# Nanobody design against a HEPN domain-containing protein

Our target is a HEPN domain-containing protein from Oscillatoriophycideae.

Target sequence: MTFNWEDYLTLATELFGESSTSSIQEARFRSAISRAYYAAFNQARIFLESRDKVIIPSVNVHKYVISQFQTSLDNRRHKIGNCLLVLRVYRNQADYDPDIIIKNETCQEALVLARRIILSLDNL

Starting nanobody, numbered sequentially: QVQLVESGGGLVQAGGSLRLSCAASGRLFKYFAMGWFRQAPGKEREFVAAIGSDPDNTYYADSVKGRFTISRDNAKNTVYLQMNSLKPEDTAVYYCAALPDLDDTLGEEEAYFYWGQGTQVTVSS

Predicted structure:
């Protein structure tokens, strides 16, 4: 049985939906953004492995995956790579920047972007 | 996180011109599509123009084609709307909006997550 990386996006949606009453509301938002990124990232990685038959290196995996899409001559792939980079920046802010304020709208945008990336991968 | 600030609105006579600017914050501007929307009193907000992350990808509402030009300067994190041959029906609050550029449907208001506060354009007859 293989883990479904889209379950990370499901978890992110649950974290987002429960945060309005939580004493740790921002931690839920930050976790949701992080899980949304990993859902989209791992779907992109699997796409490269299964469709393009790429062997993913064991180091700098995020940079490698994103660059494979960003450097493509296929405009659809190019835009997916750009959006993965955007979402990765949101994840880095959520995971590592204690001074940035993560609002409801920021979290929602990240979740929607992750879903749109996954849908775009499915349509390639 | 993107913050958007519009400027350049004002009062102008019919047939005149105005140039709106929208300054964006952050290093991710070059990956975003940018749009201009407007809302006249008592009406719903409507699409005006959009520009992709590729500056050559521009889209216009039929009501403004040939009169308005959208452009962007990625070095200055700014998008512009050059409005020529203005008509009283162009009177509205003009809003700048942004979303990561991923698909081709840039005219749909609900796709945009980042919005400016708006700038008033008034065209007198």
């Amino acid at each position: 049985m293989t883990f479904n990386w889209e379950d990370y996006l499901t978890l992110a949606t649950e974290l987002f939906g429960e945060s309005s009453t939580s004493s740790i509301q921002e931690a839920r938002f930050r976790s949701a953004i992080s899980r949304a990124y990993y859902a989209a990232f791992n779907q992109a990685r699997i796409f490269l492995e299964s469709r393009d038959k790429v062997i993913i290196p064991s180091v700098n995996v995020h940079k490698y995956v994103i660059s494979q899409f960003q450097t493509s001559l296929d405009n659809r792939r190019h835009k997916i790579g750009n959006c993965l980079l955007v979402l990765r920046v949101y994840r880095n802010q959520a995971d590592y920047d204690p001074d940035i304020i993560i609002k409801n709208e920021t979290c929602q945008e990240a979740l929607v972007l992750a879903r749109r990336i996954i849908l775009s991968l499915d349509n390639l | 996180q993107v913050q958007l600030v519009e400027s350049g609105g004002g009062l102008v006579q019919a047939g005149g011109s105005l140039r709106l600017s929208c300054a964006a914050s952050g290093r991710l501007f070059k990956y975003f599509a940018m749009g201009w929307f407007r809302q006249a009193p008592g009406k719903e907000r409507e699409f005006v123009a959009a520009i992709g992350s590729d500056p050559d990808n521009t889209y216009y509402a039929d009501s403004v084609k040939g009169r308005f030009t959208i452009s962007r300067d990625n070095a200055k994190n700014t998008v512009y709307l050059q409005m020529n041959s203005l008509k009283p029906e162009d009177t509205a609050v003009y809003y700048c909006a942004a979303l990561p550029d991923l698909d081709d449907t840039l005219g749909e208001e609900e796709a945009y997550f980042y919005w400016g506060q708006g700038t008033q354009v008034t065209v007198s007859s």

Every structure and outcome we discuss is a model's prediction, not an experimental result.

## 1. Positions 54, 102 and 105

We begin with p.Asp54Asn, p.Leu102Ile and p.Thr105Phe, which together are predicted to impair binding. In CDR3, Leu102 nestles among the target's Lys79, Ile80, Cys83, Arg116 and Ile117; isoleucine loses Lys79 and Ile117. The other positions make no lasting contact, so isoleucine's different branching is our likeliest suspect.

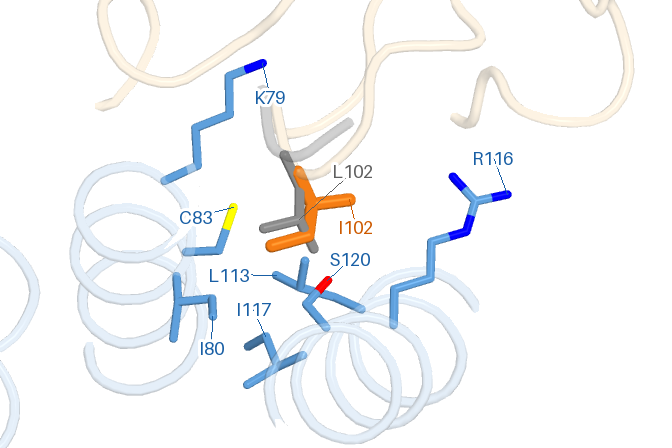
Here is p.Leu102Ile near target Lys79, Cys83 and Ile117, with the old side chain gray, the new one orange and the target blue. These views use one predicted model apiece and draw its polar contacts as dashes; a bond that most other predictions lack is treated as absent in the text.

## 2. Position 103

On its own, p.Asp103Ser leaves predicted binding about the same. The aspartate only grazes the target's Lys79 and Arg116, so serine apparently has little to lose. The starting nanobody remains the template, our best design so far.

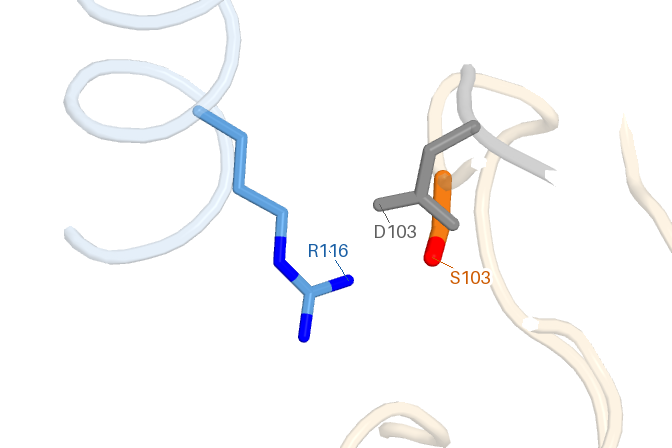
We see p.Asp103Ser beside target Arg116.

## 3. Position 28

In CDR1, p.Leu28Tyr is predicted to bind far worse. Leucine rests on the target's Val86 and Val89, while tyrosine trades Val86 for Leu85. A broad ring may suit this hydrophobic patch poorly.

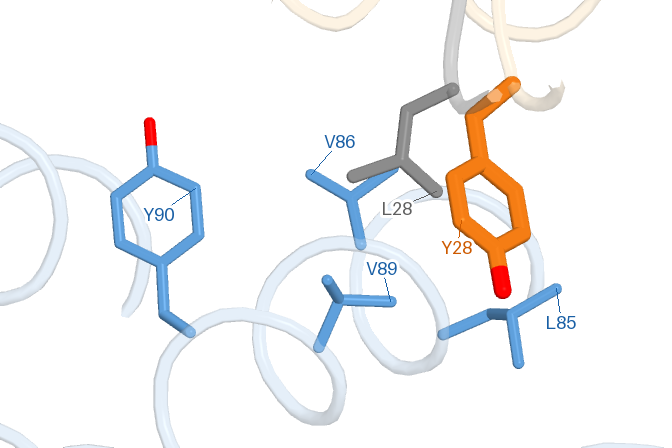
This is p.Leu28Tyr with target Leu85, Val86 and Val89.

## 4. Positions 28, 101 and 102

The design with p.Leu28Trp, p.Asp101Trp and p.Leu102Trp ranks far worse, and the model cannot place it reliably. Both leucines become bulkier, and Asp101 loses the charge behind its salt bridge to the target's Lys79. We cannot apportion the blame.

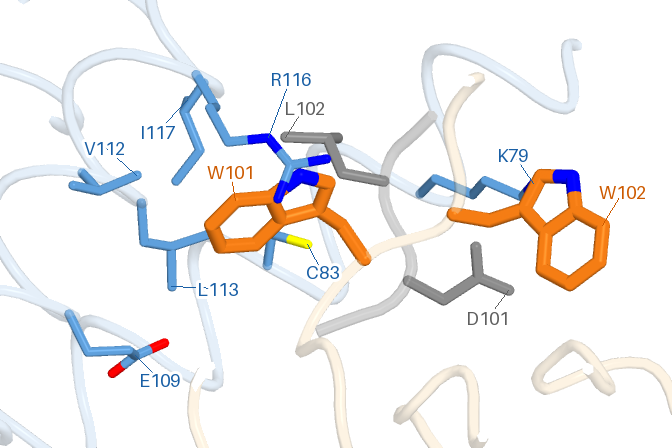
Overlaid on the earlier pose, p.Leu102Trp and p.Asp101Trp appear with target Lys79, Cys83 and Arg116.

## 5. Positions 27, 101 and 103

Combining p.Arg27Leu, p.Asp101Tyr and p.Asp103Glu is computed to be highly unfavorable, leaving the binding geometry uncertain. Arg27 and Asp103 only brush the target, so losing Asp101's salt bridge to target Lys79 is a plausible cause.

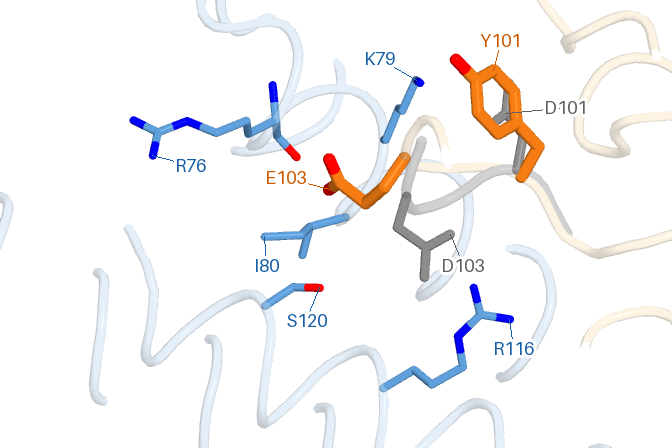
The earlier pose frames p.Asp101Tyr and p.Asp103Glu near target Lys79 and Arg116.

## 6. Position 102

The single replacement p.Leu102Asn is predicted to impair binding severely, and no dependable pose emerges. Asparagine is close to leucine in size but polar. We infer that the target's Ile80, Cys83 and Ile117 call for a nonpolar partner.

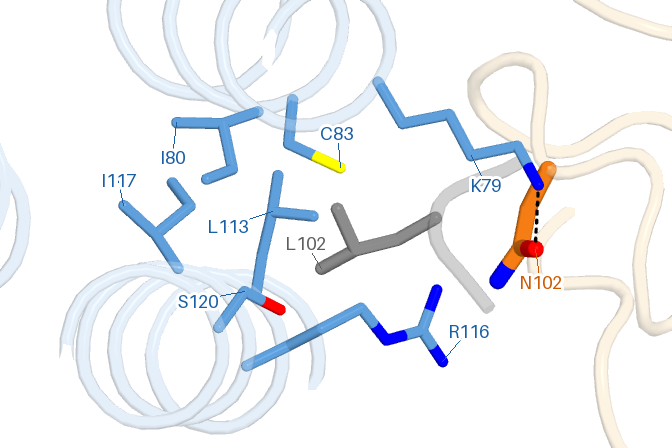
Target Ile80, Cys83 and Ile117 are drawn around p.Leu102Asn.

## 7. Positions 103 and 110

Pairing p.Asp103Ser with p.Glu110Arg is predicted to improve binding, and both enter the template. Serine alone made no difference, which points to Arg110 or the combination. Yet Ser103 just skims the target's Arg116, and position 110 has no steady partner before or after. The contacts leave this gain unexplained.

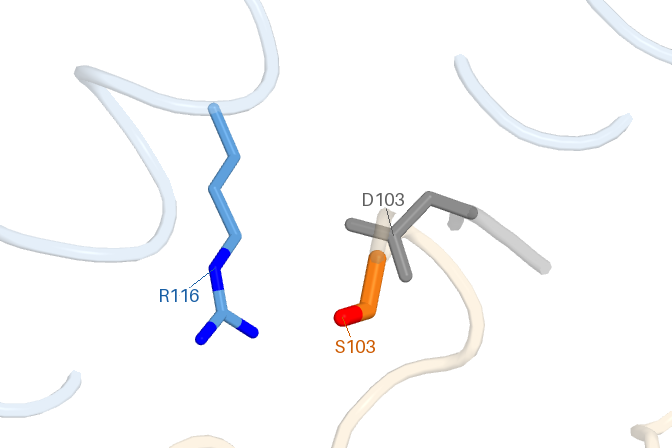
The view shows p.Asp103Ser and target Arg116.

## 8. Positions 28, 99 and 113

With p.Leu28Ile, p.Leu99Gly and p.Phe113Leu, the design ranks far worse and has no trustworthy pose. The replacements alter Leu28 over the target's valines and remove the Phe113 ring from target Glu109 and Val112. Glycine may also loosen CDR3, and any of these could matter.

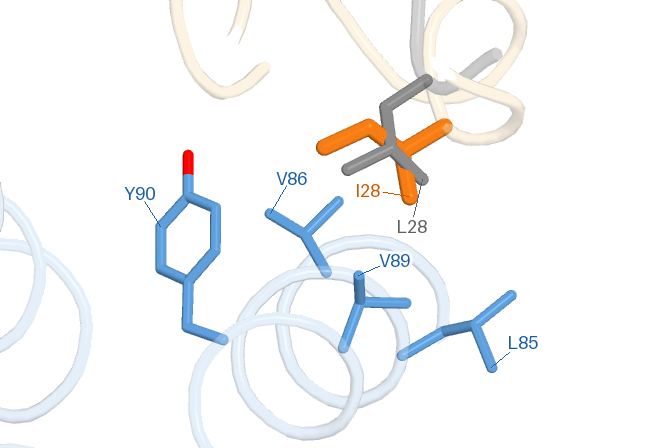
Here p.Leu28Ile appears with target Val86 and Val89.

## 9. Positions 27 and 31

Together, p.Arg27Lys and p.Tyr31Asp are predicted to bind far worse, with placement again uncertain. Arg27 has no stable contact in the template, whereas Tyr31 covers the target's Asn82, Leu85 and Val86. A small, charged aspartate probably serves that largely nonpolar surface badly.

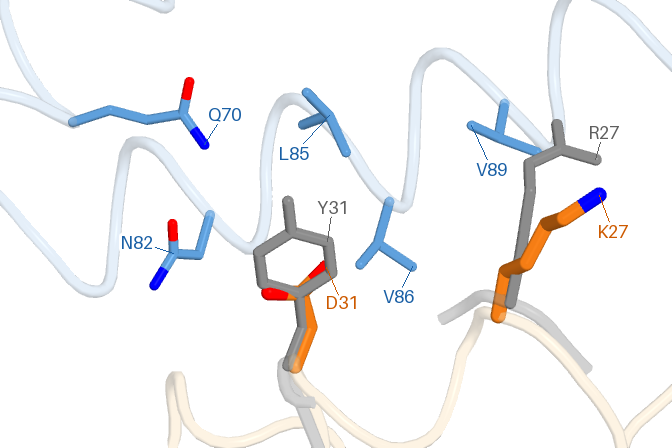
Laid onto the earlier pose, p.Tyr31Asp and p.Arg27Lys are shown with target Asn82, Leu85 and Val86.

## 10. Position 114

The replacement p.Tyr114His is computed to be favorable and joins the template. Like tyrosine, histidine lies against the target's Glu109 and hydrogen-bonds to it. The binder's Phe113 also regains a contact with target Gln108 that it lost in design 7. Perhaps the smaller ring lets this stretch settle more closely.

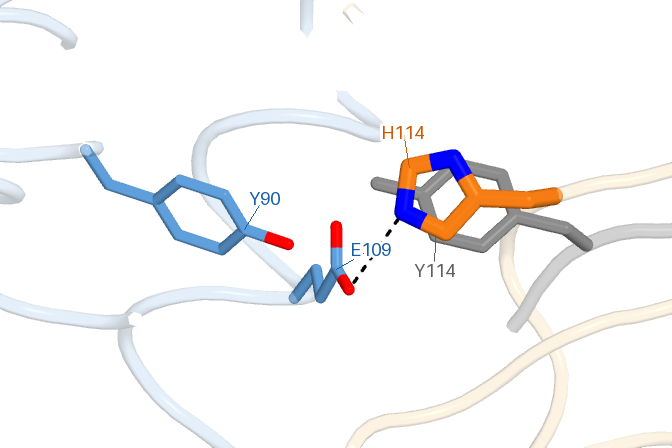
We see p.Tyr114His with target Tyr90 and Glu109.

## 11. Positions 52, 56 and 99

Introducing p.Gly52Glu, p.Asp56Gly and p.Leu99Lys leaves the ranking essentially unchanged. In CDR2, Glu52 gains a salt bridge to the target's Lys79, and Asp54 a hydrogen bond to its His78. Gly56 and Lys99 make no lasting contact. New bonds need not bring a net gain, and the template stays.

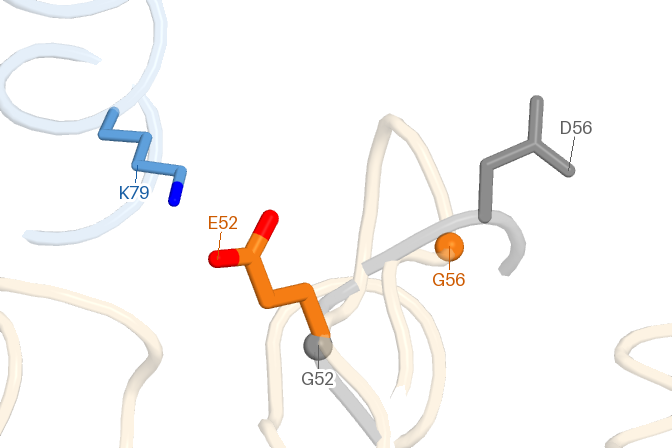
This view has p.Gly52Glu and p.Asp56Gly with target Lys79.

## 12. Position 114

With p.His114Arg, the nanobody is predicted to bind far worse. Arginine forms a salt bridge to the target's Glu109, which sounds attractive, but the binder's Phe113 loses target Gln108. A compact ring may fit here better than a long, flexible side chain, though the contacts hardly explain so large a drop.

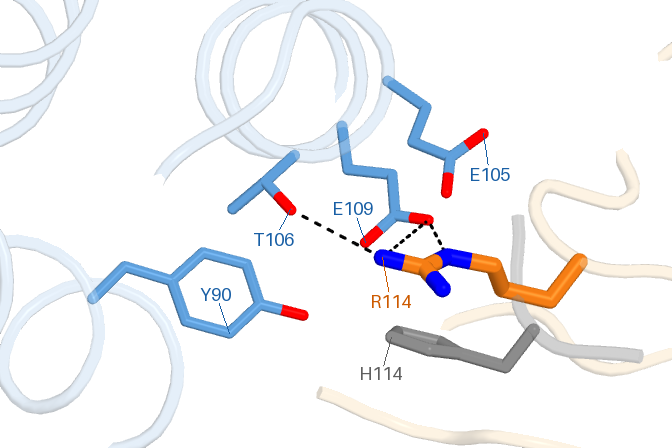
Here p.His114Arg sits near target Glu105 and Glu109.

## 13. Positions 111, 113 and 114

The combination of p.Ala111Trp, p.Phe113Asn and p.His114Leu ranks worse. Trp111 finds no steady partner, Asn113 gives up the target's Gln108 and Val112, and Leu114 cannot hydrogen-bond to its Glu109. New contacts from the binder's Pro100 and Leu102 apparently do not compensate.

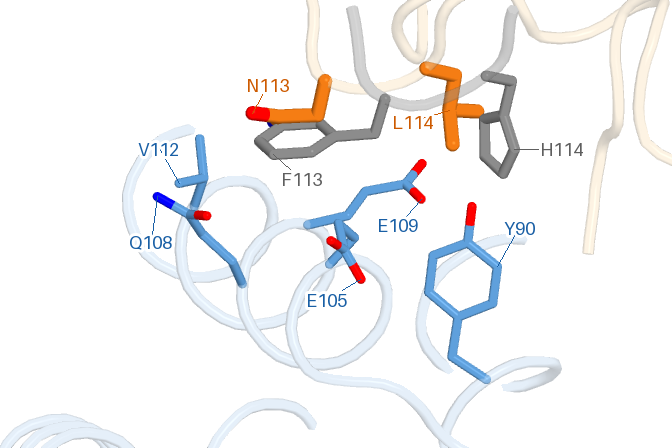
The replacements p.Phe113Asn and p.His114Leu are drawn with target Gln108, Glu109 and Val112.

## 14. Positions 52, 99 and 105

Taken together, p.Gly52Glu, p.Leu99Lys and p.Thr105Phe are predicted to improve binding, and all enter the template. Glu52 forms a salt bridge with the target's Lys79, which also gains a hydrogen bond from the binder's Ser103. Target Arg116 gains a salt bridge from Asp104 and a backbone hydrogen bond with Pro100, despite the like charge of the binder's Lys99 nearby.

Compared with design 11, we keep Asp56 and add Phe105. Phenylalanine makes no steady target contact, so it may help shape the loop, but its effect is not isolated.

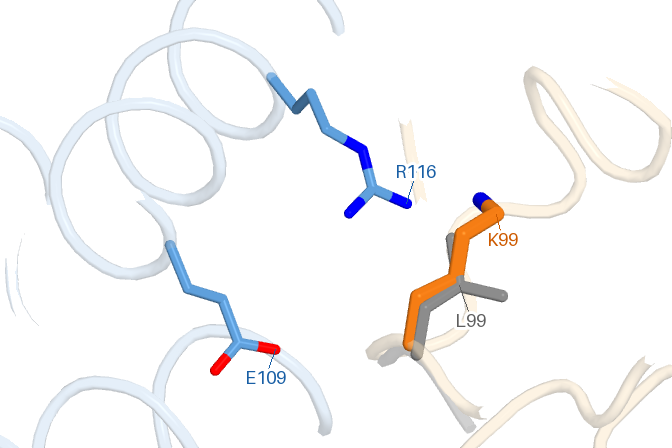
We see p.Leu99Lys with target Glu109 and Arg116.

## 15. Position 28

By itself, p.Leu28Trp is computed to be unfavorable. Like tyrosine earlier, tryptophan keeps the target's Val89 but exchanges Val86 for Leu85. Both rings suggest that leucine's fit across the valines is worth preserving.

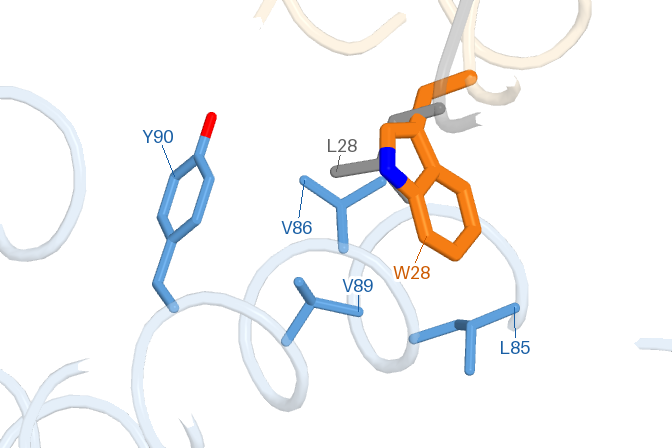
Target Leu85, Val86 and Val89 accompany p.Leu28Trp.

## 16. Positions 108 and 113

The pair p.Glu108Ser and p.Phe113Leu is predicted to impair binding sharply. The binder's position 108 has no lasting contact either way. Leu113 still meets the target's Gln108 and Glu109 but loses Val112, as asparagine did. The ring's reach probably matters, although serine may contribute.

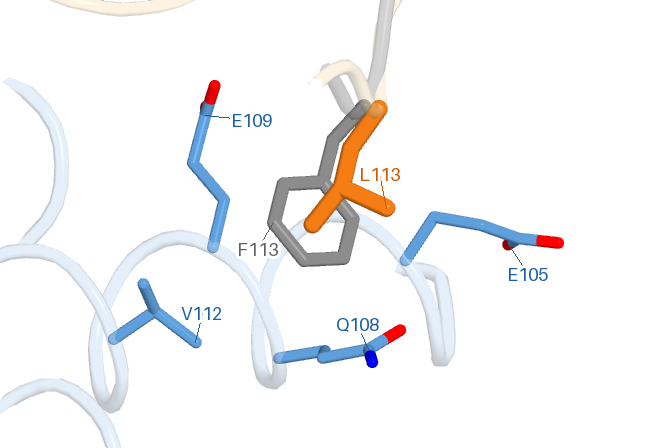
This is p.Phe113Leu beside target Gln108, Glu109 and Val112.

## 17. Positions 52 and 102

With p.Glu52Thr and p.Leu102Trp, the design ranks far worse. Threonine forfeits the salt bridge to the target's Lys79. Tryptophan loses the target's Ile80 and Ile117 and reaches Ser120 instead, while the binder's Pro100 loses its hydrogen bond to Arg116. The large ring may displace the loop, but either replacement could be costly.

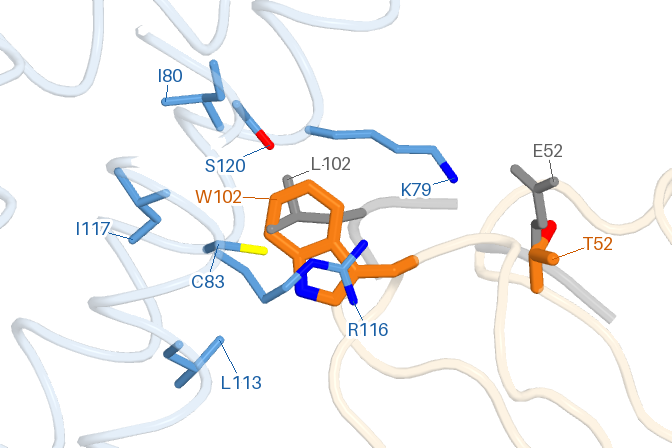
Here are p.Leu102Trp and p.Glu52Thr with target Lys79, Ile80, Arg116 and Ile117.

## What the predictions favor

Design 14 is our best overall. It carries p.Gly52Glu, p.Leu99Lys, p.Asp103Ser, p.Thr105Phe, p.Glu110Arg and p.Tyr114His, and is predicted to bind far better than the starting nanobody, with a confidently modelled interface.

Final sequence: QVQLVESGGGLVQAGGSLRLSCAASGRLFKYFAMGWFRQAPGKEREFVAAIESDPDNTYYADSVKGRFTISRDNAKNTVYLQMNSLKPEDTAVYYCAAKPDLSDFLGEERAYFHWGQGTQVTVSS

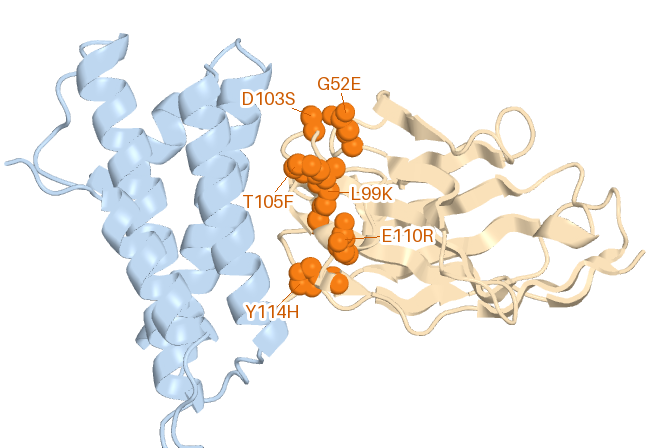
The final complex shows the target in pale blue, the binder in pale orange and the changed side chains as orange spheres.

So what does this target want? On its helices, the predictions favor well-fitted nonpolar side chains: Leu102 against target Ile80, Cys83 and Ile117, and Leu28 across target Val86 and Val89. With less direct evidence, they favor aromatic rings at Tyr31, over target Leu85 and Val86, and at Phe113, reaching target Val112.

Around these, the favored design offers acidic partners: Glu52 and Asp101 for target Lys79, and Asp104 for target Arg116. Target Glu109 does best with a compact, hydrogen-bonding histidine at the binder's position 114.

The predictions argue against large rings at binder position 28, polar or reshaped side chains at 102, and arginine at 114. More tentatively, they discourage removing the charge at 101 or the rings at 31 and 113. An added salt bridge alone does not guarantee better predicted binding.